The target was the nucleoside diphosphate kinase regulator from Gilvimarinus.

Target sequence: MAVKKPKIVVSQDVYETLCRMIDARDGDPAAELLLDELERAKRVKPGKLPRDVVTVNSKVTFVVQSTSKSYTYQLVYPQHVSGNAQALSVFSPAGSALLGLSPGQSIDWPVKSGQSSVIEVTTVEPPEKG

Starting minibinder: FIKDIMAFIERFADELSEEEFIEVNFLFTNIHSSVNYAIQYGSPYGLSAEEEAELVFSENSKRYDVPALERILEEYLRELN

In silico complex, binder last:
Amino acid sequence: MAVKKPKIVVSQDVYETLCRMIDARDGDPAAELLLDELERAKRVKPGKLPRDVVTVNSKVTFVVQSTSKSYTYQLVYPQHVSGNAQALSVFSPAGSALLGLSPGQSIDWPVKSGQSSVIEVTTVEPPEKG
Amino acid sequence: FIKDIMAFIERFADELSEEEFIEVNFLFTNIHSSVNYAIQYGSPYGLSAEEEAELVFSENSKRYDVPALERILEEYLRELN
Repeated sequence: MAVKKPKIVVSQDVYETLCRMIDARDGDPAAELLLDELERAKRVKPGKLPRDVVTVNSKVTFVVQSTSKSYTYQLVYPQHVSGNAQALSVFSPAGSALLGLSPGQSIDWPVKSGQSSVIEVTTVEPPEKG
Repeated sequence: FIKDIMAFIERFADELSEEEFIEVNFLFTNIHSSVNYAIQYGSPYGLSAEEEAELVFSENSKRYDVPALERILEEYLRELN
């Protein structure tokens, strides 16, 4: 069963940063897909983002339903992928699919051309405070 | 240079299990995102695109038990150059 794309929630600061990065990546299909998700997103003030919503720098645990295997990554901007063994870029297909989800939510994730799998968020650890 | 990372990893689908392919997807789309950033804006560590890919690979490949990973990296680097 295909899972519908849920309305995601993003903070205004993350929204603005991602939009700037998308504009700079003119012609990048991954950036255009992320833009489509952002245009449908509910935007909230930074202090109003629920702590259990996946955002940049969240550590997210999710299950790929087809294999039942669990994975844990920290969602990051692309420049922070190197140097971080747990990093997953928000511009990767999996990273963009996770953005704005909460525990218990699922979304279709494009695993292959013409085929998707379902990922389900199990836990979200919010960004560490400075 | 690789414009469709999904087409690239699909070249290996016949030799990978579903779990292995999913993990190749996670690793190489992540590498590709880092490399694209490095090409456009420069590496955060002053690395070449090839060195950037190798660094991200070395940091993350141990998470996955996929024997083909080094060969896939070699093909990625060949297309990068």

All structures and outcomes here were computed, and none was measured by experiment.

## Step 1: Positions 18, 22 and 45

The E18→I + I22→L + Y45→W variant kept the predicted affinity of the starting design, which remained the template, the best design so far. I18 gave up a hydrogen bond to target S66, while W45 gained one to target S82. L22 still lay against target V64 and W109 and also reached V111, suggesting that this greasy patch accepted either aliphatic shape.

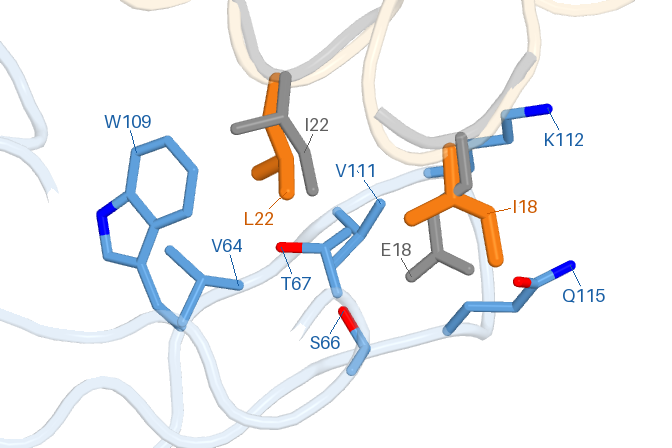
I22→L and E18→I near target V64, S66, W109 and V111, with old side chains gray, new ones orange and target residues blue. Only one of the repeated predictions is pictured each time, with dashes for its possible hydrogen bonds; only those that persist from model to model count as bonds in the text.

## Step 2: Positions 18, 21 and 55

After E18→Q + F21→H + L55→I, predicted affinity was neither gained nor lost. Q18 only brushed target S66 and T67, and the more polar H21 kept target K112 but let go of V111. Position 55 stayed peripheral. Those lost contacts appeared dispensable.

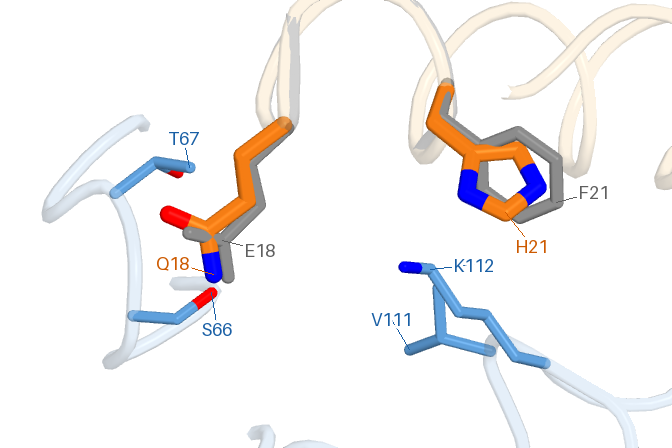
E18→Q and F21→H beside target S66, T67, V111 and K112.

## Step 3: Positions 23, 60 and 63

The E23→M + N60→V + R63→Y variant was predicted to bind as favorably as the template. M23 lost the salt bridge to target K69 and the hydrogen bond to Y71, Y63 lost a hydrogen bond to the target's T72 backbone, and V60 kept touching target A85. Exposed polar bonds compete with water, which may explain the tolerance.

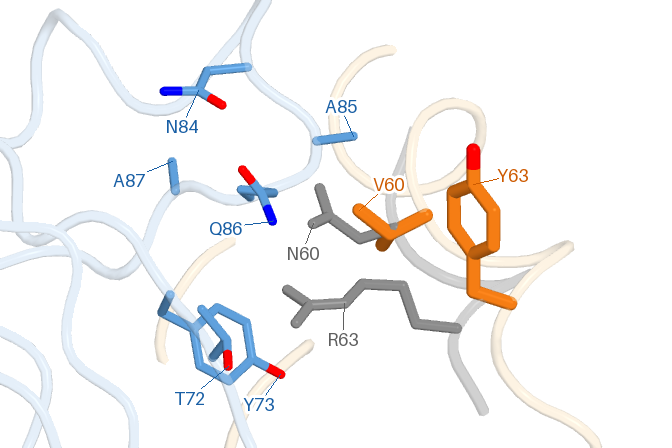
N60→V and R63→Y near target T72, Y73 and A85.

## Step 4: Positions 18, 19 and 55

With E18→Y + E19→R + L55→M in place, the binder was predicted to match the template. R19 turned a salt bridge with target K69 into a meeting of like charges. New packing, of Y18 against target V111 and Q115 and of M55 against S82, may have compensated.

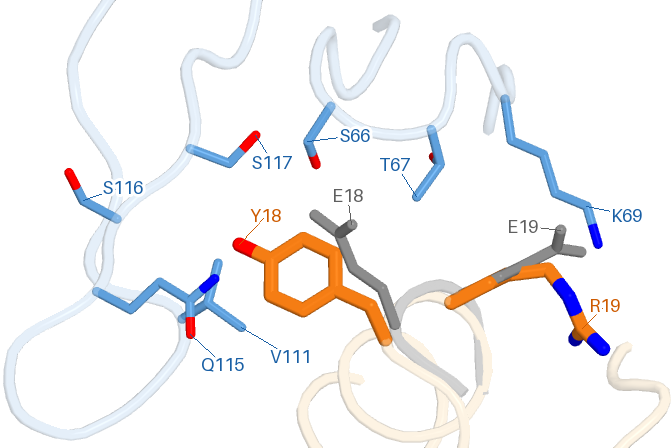
E18→Y and E19→R among target S66, K69, V111 and Q115.

## Step 5: Positions 26, 30 and 41

The F26→Q + N30→Q + Y41→N variant's predicted affinity fell sharply. In the binder's second helix, F26 had nestled among target F62, V64, Y71, A94 and W109, whereas polar Q26 reached only Y73. N30 had hydrogen-bonded to the target backbone at A87 and S89; Q30, one carbon longer, lost those bonds. Y41 had hardly touched the target, so the other replacements were the likelier causes.

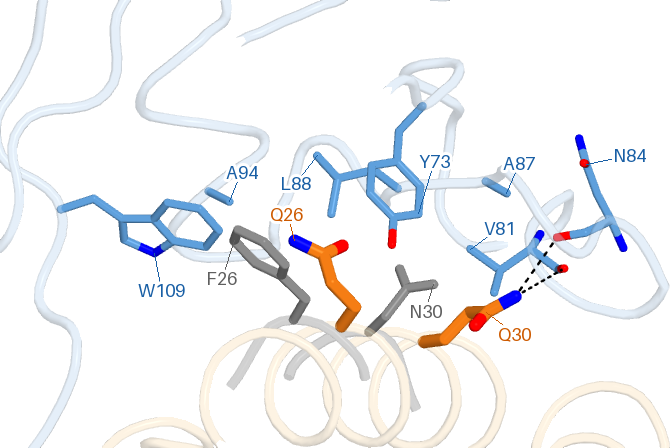
F26→Q and N30→Q near target Y73, V81, A87 and W109.

## Step 6: Positions 10, 21 and 22

As a result of E10→L + F21→L + I22→R, much predicted affinity was lost, and the binder could not be placed reliably. R22 plausibly forced a charge against target V64 and W109, where isoleucine and leucine had fitted. However, L10 also removed the side chain that had met target K112 and S113, and L21 removed a ring, so the cause stayed uncertain.

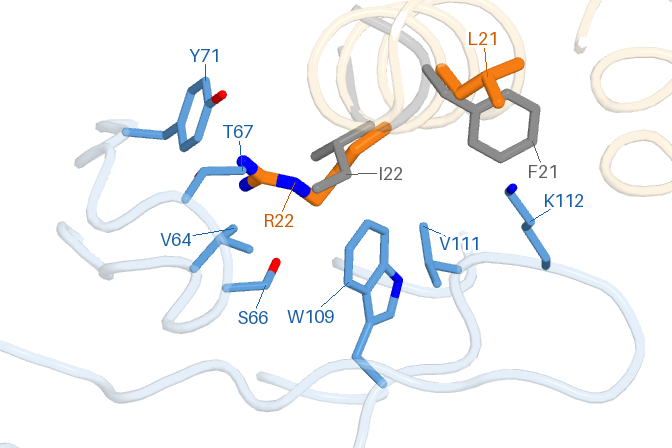
I22→R and F21→L, overlaid on the template's pose, near target V64, W109 and V111.

## Step 7: Positions 29, 60 and 69

The T29→G + N60→Q + L69→A variant was predicted to bind more favorably than the template and became the new one. Q60, in the third helix, kept its contact with target A85 and added hydrogen bonds to the backbone of N84 and A87, probably through its longer reach. G29 largely withdrew from target P93, which binder I5 and M6 now covered, suggesting that glycine made room for the first helix. A69 lay outside the interface. No replacement was tested alone.

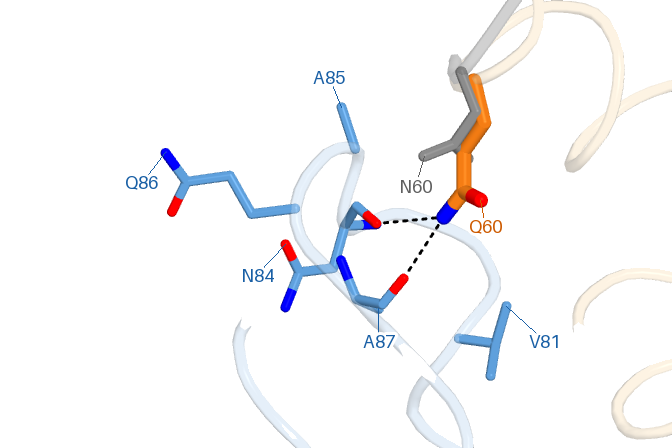
N60→Q beside target N84, A85 and A87.

## Step 8: Positions 16, 18 and 21

Carrying L16→V + E18→D + F21→Y, the binder matched the new template in prediction. V16 still bonded to target K112 through its backbone, which needs no particular side chain. Y21 preserved the packing against target V111 and K112, and D18 traded the bond to target S66 for contact with K112.

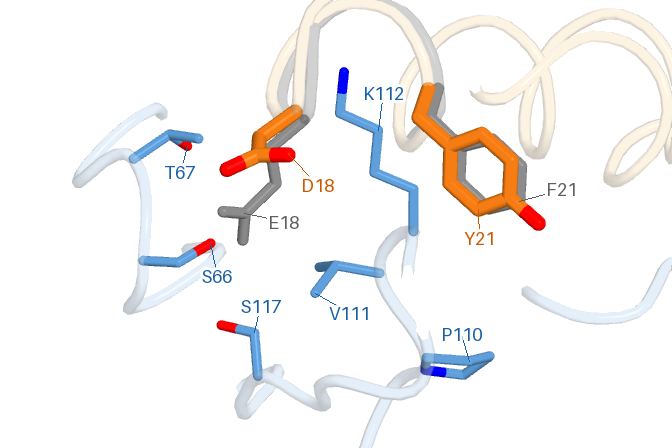
F21→Y and E18→D near target S66, V111 and K112.

## Step 9: Positions 19, 26 and 41

For E19→Y + F26→P + Y41→F, predicted affinity dropped steeply, and no credible complex emerged. Y19 removed the charge that had paired with target K69, but step 4 had tolerated that loss, and position 41 was marginal. P26 was the chief suspect: it removed the ring from the target's aromatic pocket, and proline lacks the backbone NH that a helix needs.

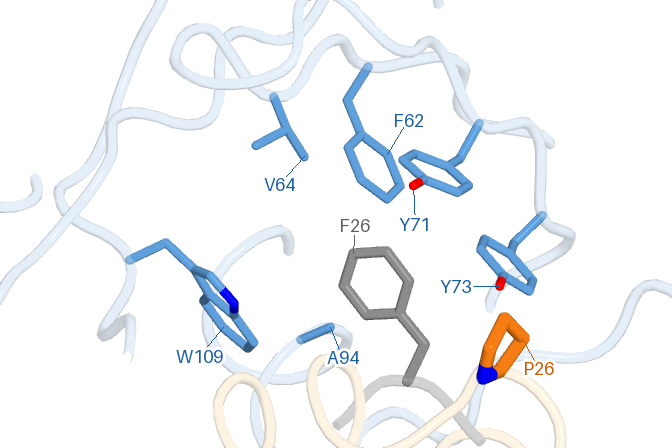
F26→P, overlaid on the template's pose, among target F62, Y71, Y73 and W109.

## Step 10: Positions 40, 54 and 55

Through Q40→K + E54→R + L55→R, predicted affinity was gained, and this variant became the template. Q40 had only grazed target A24; K40, late in the second helix, formed salt bridges with target D23 and D26, despite the nearby positive R25. R55 turned packing against target S82 into a hydrogen bond, while R54 made no lasting contact. Charge pairing and the new bond could both have contributed.

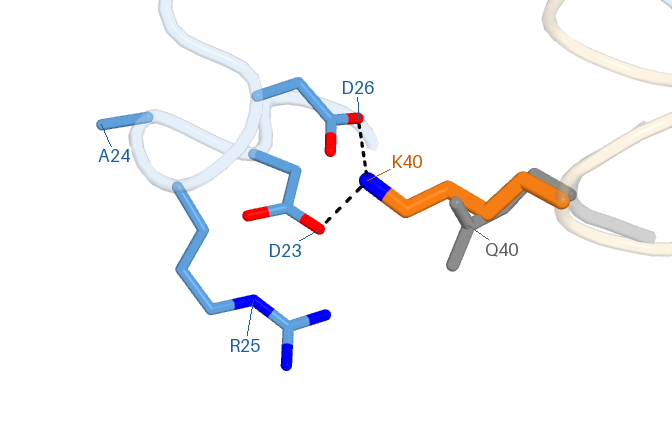
Q40→K near target D23, R25 and D26.

## Step 11: Positions 56, 63 and 64

The V56→S + R63→Y + Y64→I variant was predicted to bind less favorably than the template. Small, polar S56 retreated from target V81 and S82. Y63 lost hydrogen bonds to the target backbone at T72 and A85, and I64 lost the one to Y73. Since R63→Y had been tolerated in step 3, on an earlier template, positions 56 and 64 or the accumulated losses seemed more likely responsible.

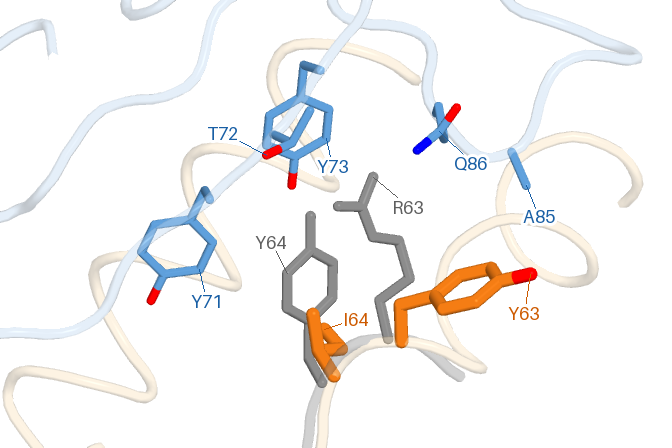
R63→Y and Y64→I near target T72, Y73 and A85.

## Step 12: Positions 4, 21 and 37

With D4→N + F21→Y + Y37→P in place, the binder was predicted to underperform the template by a wide margin. Y37 had rested on target M21, P78 and Q79; P37 lost that surface and probably distorted the second helix. N4 left target P29, while Y21 kept its contacts, as in step 8.

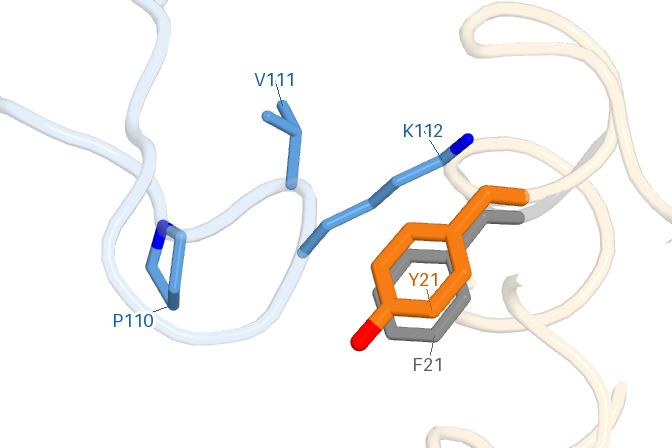
F21→Y beside target P110, V111 and K112.

## Step 13: Positions 6, 19 and 52

The M6→I + E19→Y + E52→R variant's computed affinity decreased. I6 still covered target P93, and Y19 exchanged the salt bridge to target K69 for a hydrogen bond. R52 lost its hydrogen bond to target S82, and binder Y45 came away from that serine too, so disruption around S82 was a reasonable explanation.

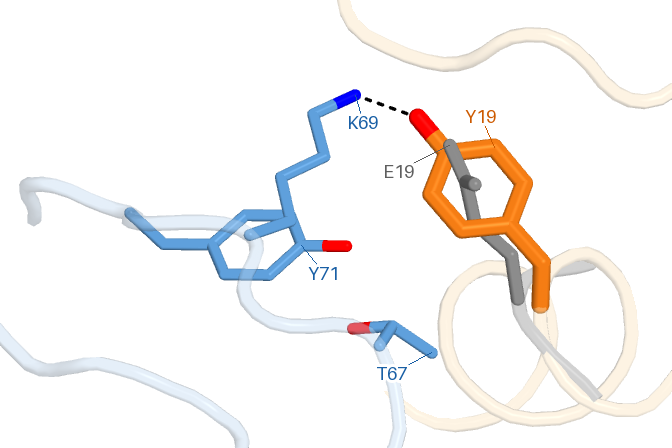
E19→Y near target T67, K69 and Y71.

## Step 14: Positions 21, 26 and 37

Following F21→M + F26→Y + Y37→W, predicted affinity held steady. M21 still met target V111 and K112, Y26 occupied the aromatic pocket though without touching target W109, and W37 retained target M21, P78 and Q79. Bulky, largely nonpolar side chains apparently could stand in for the originals.

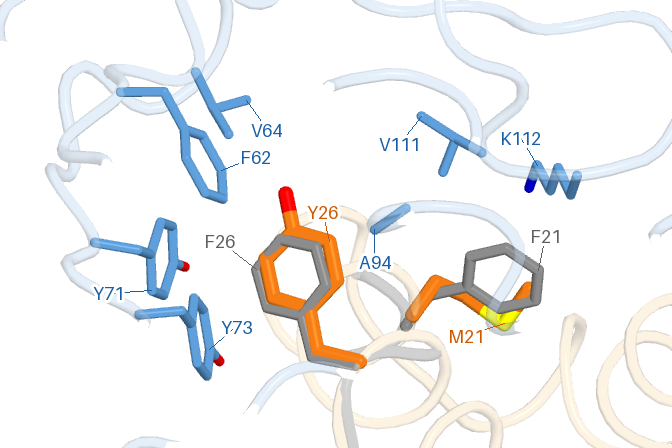
F26→Y and F21→M among target F62, Y71, Y73 and V111.

## Step 15: Positions 4, 36 and 55

For the D4→Y + N36→H + R55→H variant, predicted binding was less favorable than for the template. Y4 lost contact with target P29, and the shorter H55 touched target S82 without hydrogen bonding. H36 stayed as marginal as N36 near target D28. Either loss might have mattered.

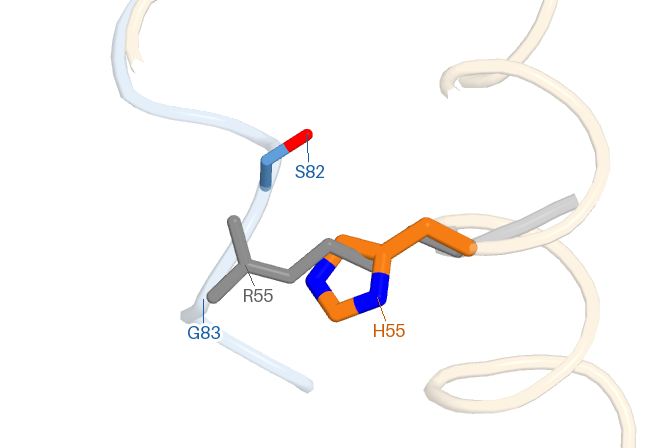
R55→H beside target S82 and G83.

## Step 16: Positions 18, 37 and 63

With E18→R + Y37→I + R63→P in place, the binder was predicted to underperform the template. R18 hydrogen-bonded to target Q115 instead of S66. The smaller I37 kept target P78 and Q79 but no longer reached M21, and P63 left the interface and may have strained the third helix. Position 18 had tolerated several residues, which pointed toward the other replacements.

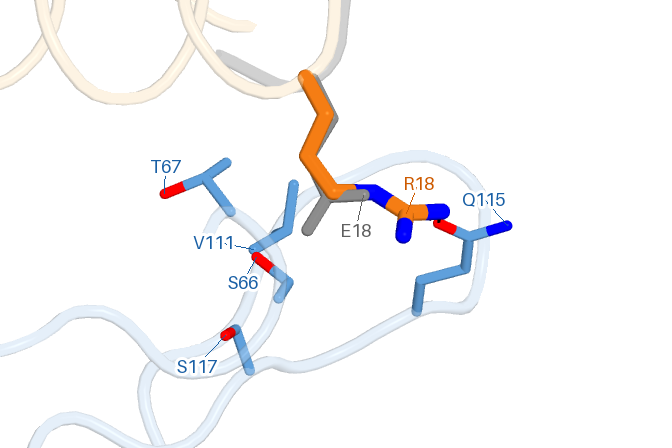
E18→R near target S66, T67 and Q115.

## What the predictions favored

The best design came from step 10. It carried T29→G + N60→Q + L69→A and Q40→K + E54→R + L55→R, and was predicted to bind better than the start, with a confidently modelled interface.

Final sequence: FIKDIMAFIERFADELSEEEFIEVNFLFGNIHSSVNYAIKYGSPYGLSAEEEARRVFSEQSKRYDVPAAERILEEYLRELN

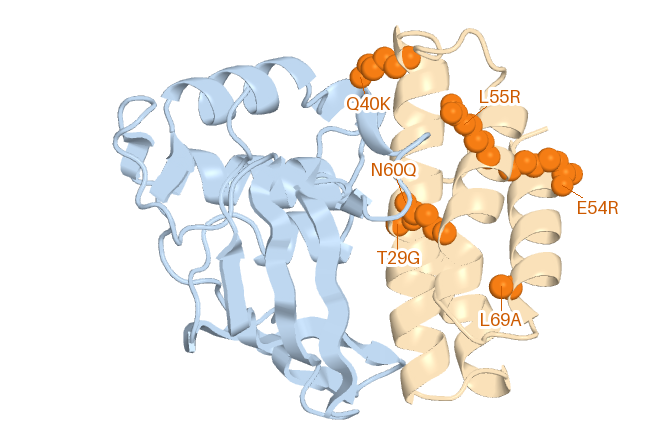
The final complex, with the target pale blue, the binder pale orange and side chains that differ from the start as orange spheres.

Although replacements always came in groups, the predictions favored an intact second helix presenting an aliphatic residue at 22 to target V64 and W109, an aromatic ring at 26 to the pocket around F62 and Y71, and another at 37 to M21, P78 and Q79. Asparagine at 30 suited the target backbone at A87 and S89. Binder positions 18 and 21 were more permissive.

Around that core, they favored glycine at 29 near target P93, lysine at 40 facing D23 and D26, and glutamine at 60 reaching the N84 and A87 backbone. Binder E52, R55 and V56 around target S82, and Y64 against Y73, appeared worth keeping. The features to avoid were prolines within the contacting helices, a charge at 22 and a polar, nonaromatic side chain at 26.